# Refining a minibinder against a HEAT repeat protein

The target is a HEAT repeat domain-containing protein from Streptomycetaceae, possibly one domain of a longer chain. The site spans an alanine-rich helical surface around Ala146 and Ala179, and strands carrying Arg29, Phe31, Gln62 and Leu64. Every structure and outcome here is a computer prediction, untested by experiment.

Target sequence: MVLREGQNPEDVEEVIRALGGSEDTRVVREFFGGRREVEWPIGDDLKLVQGEDGTSHCRYVQVLGDDEDDVMAAIESCEESLRPWSYEDLIRFYDLASGSEEGPHAVLRLALGAPPSPDDDFVARVLKSLGSSDPEIRDAGVLAAATYALSAFVPRLSELASSDADPEVRDTARATLEAYAGAGLT

Starting 68-residue binder: MFTEQDEKILEKVKEIVKNIKNQEDVDKAIDKFNELIKIASPSMKNVIIATMMLVQGMAREGIYGPKL

Predicted structure:
């Protein structure tokens, strides 16, 4: 779930407490690449994650757990209280911004808010960013492919890694392909 | 370009990913990756960062380790 700009972090914490989260049990995690996450246990094998992506500056909420029904119930409670951007909203924002200075942020937000099952609308837009004439948009497309990994991206990532004109795009694509190989996607 | 140390780090990263079976293993893997990144070259840091992003993204979909 991608939060709207201006969503108050205290409102997110209030929803977390209503779901059973506690200050005493929360865990802060920092990731290289500028992502920072606060994890809130909210039940047996269930937790809520509040995060910020350092590249896109997107704030997001995720629910993680072993029981799919518990995860979905918590997601629904978060959506009712926080009114995050819908997937349709993120698709619309991508289409409005993909060729502009906002293009890199649009594809990264889309990847962070994409549904659990990949669809053709998502895949097509990541591939479009990977084929952009703007190297900053291509690089963001590669980061989106690292955020939401699909074997469908491998042929385009391989082309970028071997022959893209921009050295940062080549380097990012090579790193992403190495991660894909480690996960068995190539 | 990968150094000899980077190649050792990469083998550790691959083994860690292979053994992820649940969310607890993902959390432990992220902690190990944050330690490995401290001694990695710039190129290997990028691989570790991409791996962390990928592992978390797959966990959000309920996909872990050997089932990838």
């Amino acid at each position: 779930m991608v939060l709207r700009e201006g969503q108050n972090p205290e409102d997110v914490e209030e929803v977390i407490r209503a779901l059973g989260g506690s200050e005493d049990t929360r865990v802060v995690r920092e990731f290289f690449g500028g992502r920072r996450e606060v994890e809130w246990p909210i039940g047996d094998d269930l937790k809520l994650v509040q995060g910020e992506d350092g590249t896109s500056h997107c704030r997001y909420v995720q629910v993680l757990g072993d029981d799919e029904d518990d995860v979905m119930a918590a997601i629904e409670s978060c959506e009712e209280s926080l009114r995050p951007w819908s997937y349709e909203d993120l698709i619309r924002f991508y289409d409005l911004a993909s060729g502009s200075e906002e293009g890199p942020h649009a594809v990264l937000r889309l990847a962070l808010g994409a549904p659990p099952s990949p669809d053709d609308d998502f895949v097509a837009r990541v591939l479009k960013s990977l084929g952009s004439s703007d190297p900053e948009i291509r690089d963001a497309g590669v980061l989106a492919a690292a955020t939401y990994a699909l074997s469908a991206f491998v042929p385009r990532l391989s082309e970028l890694a071997s022959s893209d004109a921009d050295p940062e795009v080549r380097d990012t694509a090579r790193a992403t392909l190495e991660a894909y190989a480690g996960a068995g996607l190539t | 370009m990968f150094t000899e140390q980077d190649e050792k780090i990469l083998e550790k990263v691959k083994e860690i990913v292979k053994n992820i079976k649940n969310q607890e293993d993902v959390d432990k893997a992220i902690d190990k990756f944050n330690e490995l990144i401290k001694i990695a070259s710039p190129s290997m840091k990028n691989v570790i960062i991409a791996t962390m992003m990928l592992v978390q993204g797959m966990a959000r979909e309920g996909i872990y380790g050997p089932k990838l």

Each candidate is compared with the template, the best design so far. Residues are the binder's unless assigned to the target.

## What do Val17 to Asn and Val47 to Met do?

They are predicted to weaken binding sharply. In the template, Val47 rests against target Ala175 and Glu178, while Val17 grazes target Gly182 and Ala183. The candidate cannot be placed reliably, so crowding by the longer methionine is only a guess.

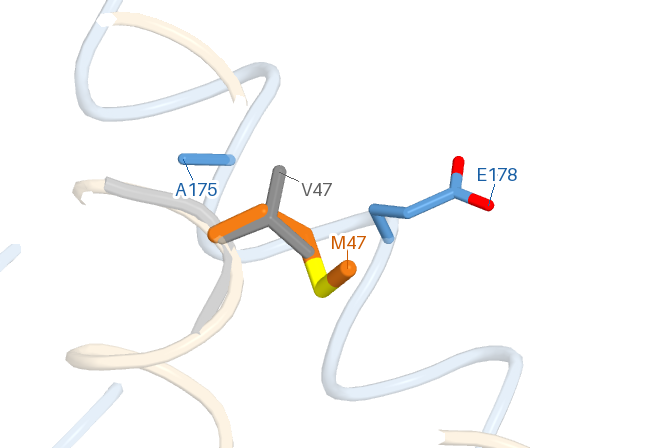
Val47 to Met overlaid on the earlier pose, with the old side chain gray, the new one orange, and target Ala175 and Glu178 blue. These views use one predicted model apiece and draw its polar contacts as dashes; the description keeps to bonds found in a majority of the models.

## How about Gln23 to Tyr, Asp31 to Phe and Asn34 to Gln?

The score is essentially unchanged, and the template stays. Tyr23 adds a backbone hydrogen bond with target Asp66, but position 31 loses its salt bridge to target Arg29, and position 34 its hydrogen bond to target Glu30. Gains and losses may cancel.

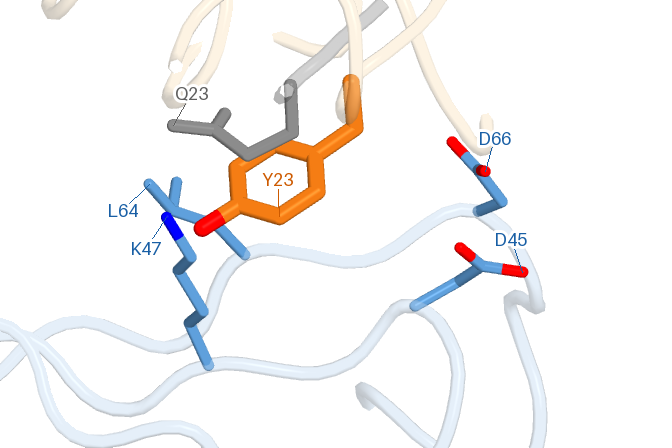
Gln23 to Tyr beside target Lys47, Leu64 and Asp66.

## What follows from Leu10 to Phe and Arg60 to Gln?

This candidate is inferior by the score. Gln60 preserves arginine's contacts with target Gln62 and Leu64, and Phe10 reaches target Gly182. However, Lys14 loses its salt bridge to target Glu178, perhaps disturbed by the nearby ring.

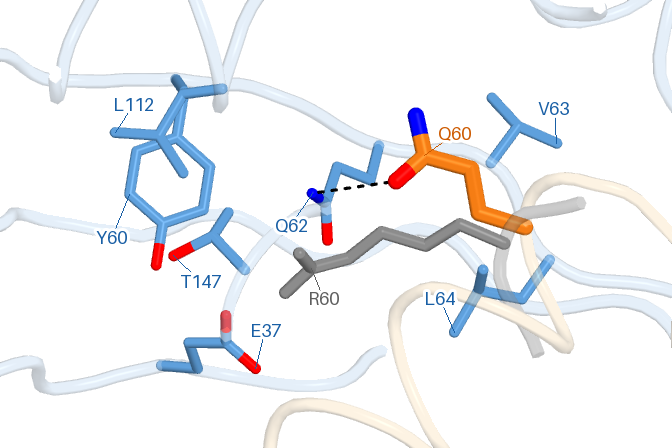
Arg60 to Gln near target Gln62 and Leu64.

## What about Gln23 to Glu, Asp31 to Phe and Leu54 to Glu?

Predicted binding weakens greatly, and no dependable pose emerges. Leu54 normally nestles among target Ala149, Ala179, Tyr180 and Ala183. Burying a charge there is probably costly, though the other mutations may contribute.

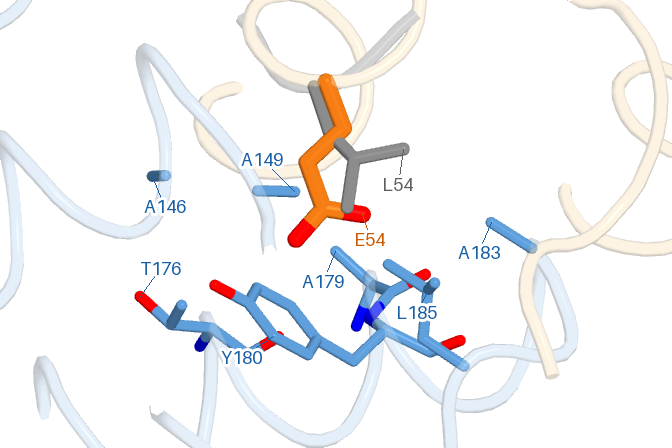
Leu54 to Glu overlaid on the earlier pose, among target Ala149, Ala179, Tyr180 and Ala183.

## How do Asp31 to Gln, Asn46 to Tyr and Arg60 to Asn fare?

They are far inferior by the score. Gln31 cannot form the salt bridge with target Arg29, and Asn60 offers less reach toward target Gln62 and Leu64. With the pose uncertain, the cause stays open.

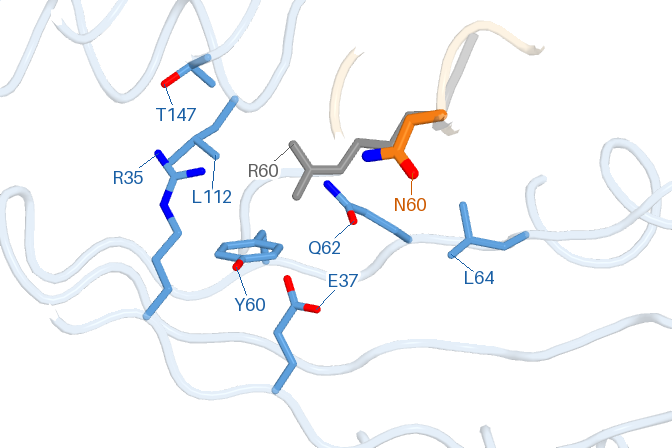
Arg60 to Asn overlaid on the earlier pose, near target Gln62 and Leu64.

## What happens with Ile30 to Phe and Asn46 to Lys?

The pair is predicted to strengthen binding greatly and becomes the template. Asn46 only brushes target Ala175, whereas the longer, positive lysine forms a salt bridge with target Glu168. Phe30 keeps the contact with target Phe31. The new charge pair is a plausible explanation, but neither mutation is tested alone.

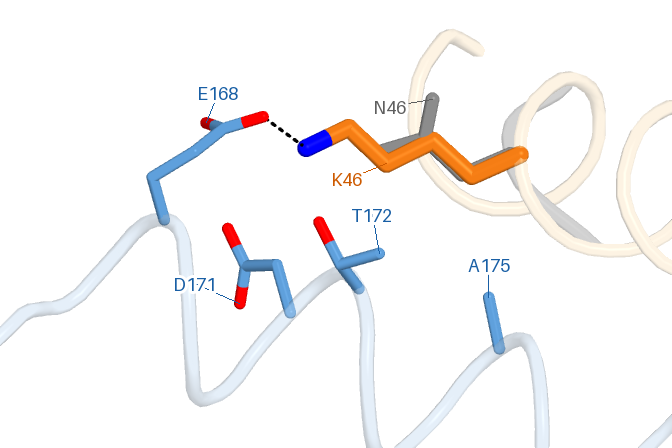
Asn46 to Lys near target Glu168 and Asp171.

## What comes of Ile49 to Leu, Met53 to Phe and Leu54 to Met?

Binding is predicted to weaken. Met54 retains leucine's contacts, but position 49 loses target Gly33, position 53 loses target Leu143, and Arg60 gives up a hydrogen bond to target Thr147. Side-chain shape seems to matter even among hydrophobic residues.

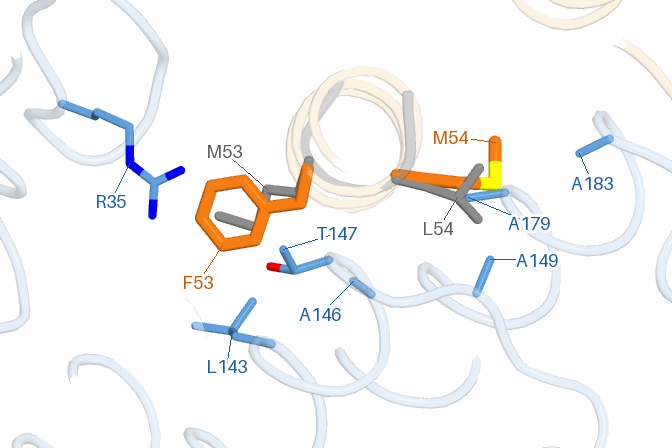
Leu54 to Met and Met53 to Phe by target Arg35, Leu143, Ala146 and Ala179.

## Where do Gln23 to Leu, Arg60 to Trp and Glu61 to Gln lead?

The result is superior by the score, and all three mutations enter the template. Trp60 removes a positive charge near target Arg35 and spreads its ring across target Gln62, Leu64, Pro116 and Tyr148. Leu23 extends beyond target Leu64 to Asp45, Leu46 and Lys47, while Gln61 stays against target Tyr148. Broader packing and less repulsion could both help. Meanwhile, Lys46 switches its salt bridge to target Asp171.

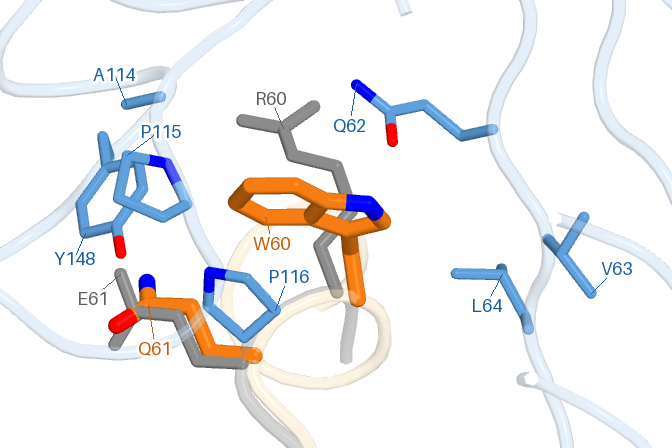
Arg60 to Trp and Glu61 to Gln near target Gln62, Leu64, Pro116 and Tyr148.

## What is the effect of Phe30 to Asp and Leu68 to Ile?

They are predicted to weaken binding. Asp30 still touches target Phe31 but no longer Arg29, and a carboxylate is probably a poor partner for that aromatic ring. Ile68 gains a contact with target Val71, apparently too little to compensate.

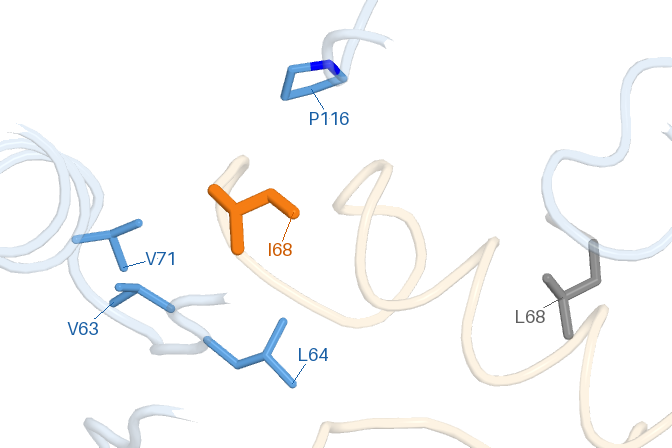
Leu68 to Ile near target Val71 and Pro116, with the old binder overlaid on the new pose.

## How do Met52 to Phe, Leu54 to Phe and Tyr64 to Phe turn out?

The candidate is markedly inferior by the score. Phe52 adds a contact with target Arg35 and Phe54 with target Leu185, while position 64 loses its faint contacts. The pose shifts, and Ile49 leaves target Phe31, suggesting that the rings fit only by displacing the binder.

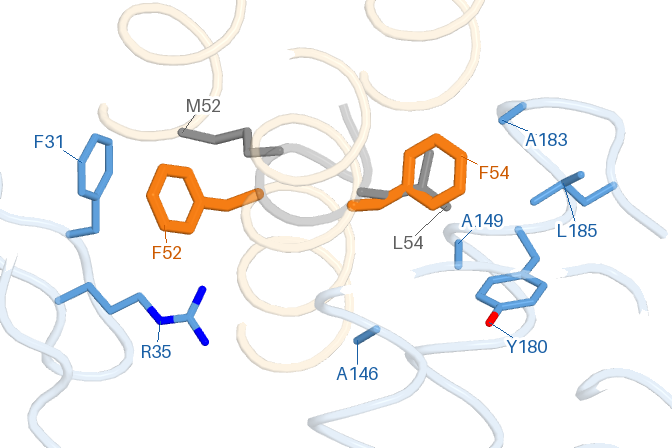
Leu54 to Phe and Met52 to Phe by target Phe31, Arg35, Tyr180 and Leu185.

## What changes with Val47 to Ala and Leu68 to Met?

Predicted binding becomes much weaker. Ala47 keeps target Glu178 but loses Ala175. Neither residue at 68 makes a lasting contact, so the smaller side chain at 47 is the likelier cause. Together with the methionine candidate, this hints that valine's size suits the spot.

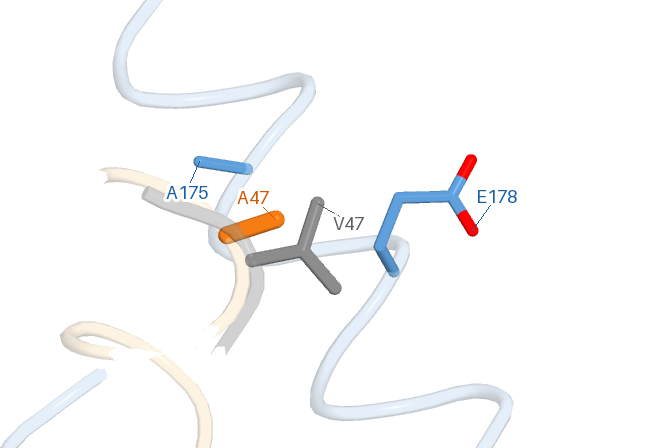
Val47 to Ala opposite target Ala175 and Glu178.

## And Phe30 to Leu with Leu54 to Ile?

These are predicted to strengthen binding, and both join the template. Leu30 remains on target Phe31. Ile54 gives up target Ala183 but lies against target Ala146, with a hydrogen bond between their backbones. The pose shifts, restoring salt bridges from Lys14 to target Glu178 and from Asp31 to target Arg29. These compact side chains may seat the helices better.

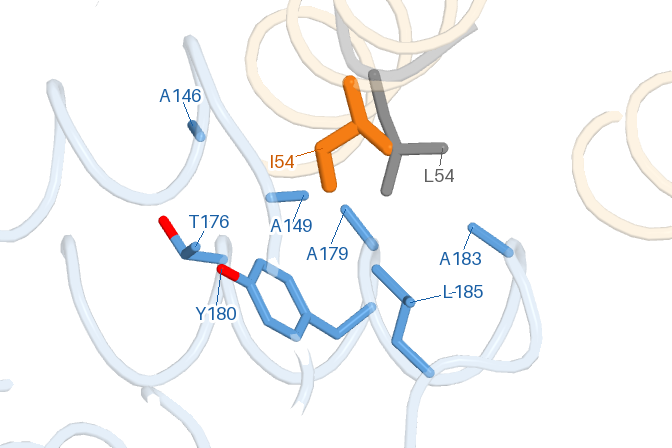
Leu54 to Ile among target Ala146, Ala149, Ala179 and Tyr180.

## What do Leu10 to Gln and Gly57 to Ala bring?

They prove far inferior by the score. Gln10 hydrogen-bonds to target Glu178, but Lys14 loses its salt bridge there. Glycine lightly touches target Thr147, whereas Ala57 skims the target from Ala146 to Ala149. Its methyl group may hinder close approach, although the contacts do not clearly explain so large a drop.

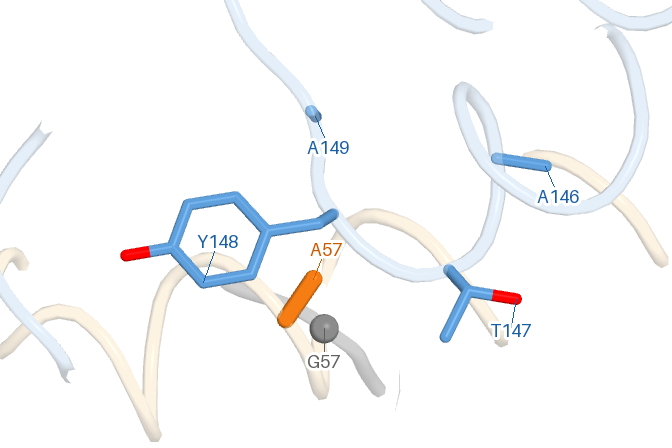
Gly57 to Ala facing target Ala146, Thr147, Tyr148 and Ala149.

## How do Asp27 to Trp, Gln61 to Met and Gly65 to Tyr compare?

Together they are predicted to weaken binding. Trp27 replaces repulsion from target Glu39 with a hydrogen bond but sacrifices the salt bridge to target Lys47. Met61 adds a contact with target Pro116, and Tyr65 with target Gly65 and Asp66. The lost charge pair may outweigh this extra packing.

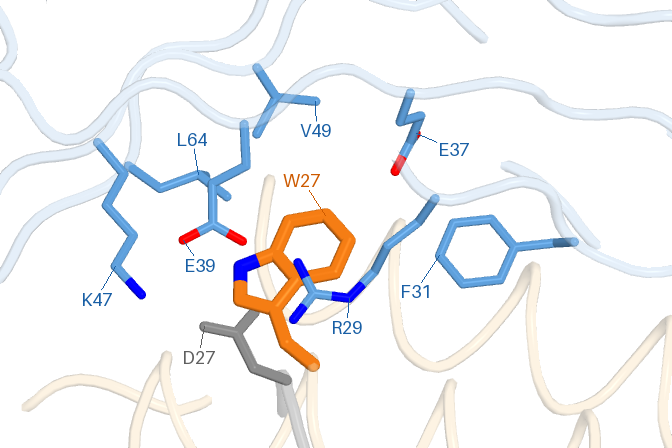
Asp27 to Trp near target Arg29, Glu39, Lys47 and Val49.

## What results from Leu23 to Gln, Ile54 to Tyr and Trp60 to Phe?

Binding is predicted to weaken severely. Tyr54 loses target Ala179 and Tyr180, again suggesting a poor fit for rings. Phe60 gains target Arg35 and Thr147 but loses Leu64, and Gln23 loses target Gly65. Any of the three could contribute.

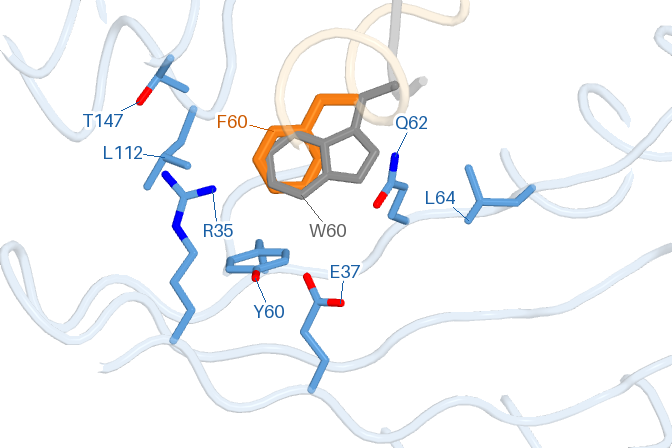
Trp60 to Phe near target Arg35, Tyr60, Gln62 and Leu64.

## What difference do Met58 to Trp and Leu68 to Ile make?

The score stays about level, so the template is kept. Position 58 trades target Leu185 for Ala183, and position 68 lets go of target Glu68. Both positions appear tolerant of these swaps.

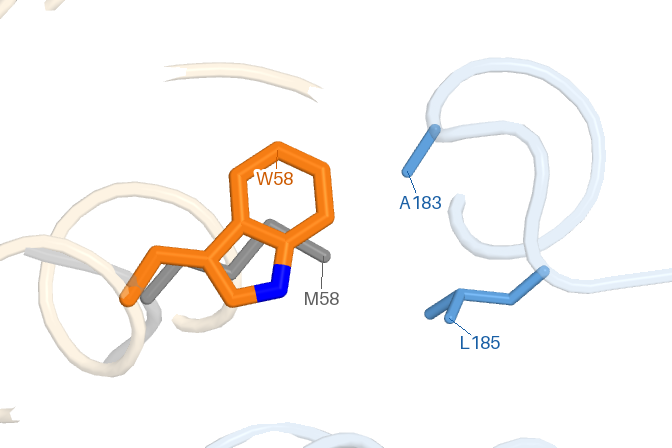
Met58 to Trp beside target Ala183 and Leu185.

## What the target wants from a binder

The best design differs from the start at Leu23, Leu30, Lys46, Ile54, Trp60 and Gln61. It is far superior by the score, with a confidently predicted interface.

Final sequence: MFTEQDEKILEKVKEIVKNIKNLEDVDKALDKFNELIKIASPSMKKVIIATMMIVQGMAWQGIYGPKL

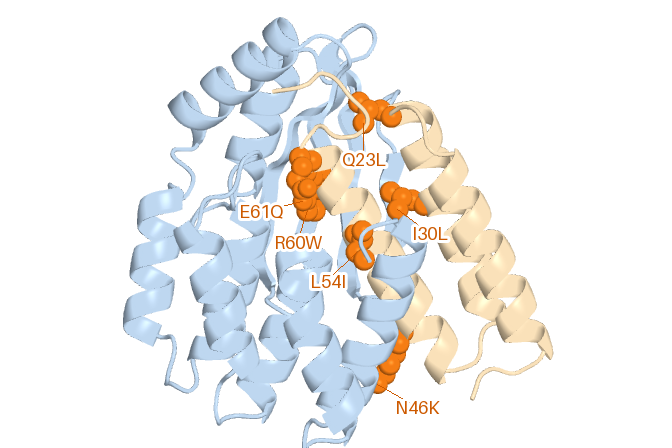
The final complex, with the target pale blue, the binder pale orange and mutated side chains as orange spheres.

Because mutations come in groups, individual preferences are inferences. Against the target's alanine-rich helices, the predictions favor valine at 47, isoleucine at 54 and probably glycine at 57. Along its strands, they favor a hydrophobic residue at 30 against target Phe31, leucine at 23 against target Leu64, and tryptophan at 60 across target Gln62 and Leu64.

Around this packing, they favor complementary charges: Lys46 near target Glu168 and Asp171, Lys14 with target Glu178, and Asp27 with target Lys47. They argue against acids at 30 or 54, rings at 54, resizing Val47, and adding bulk simply to touch more of the target.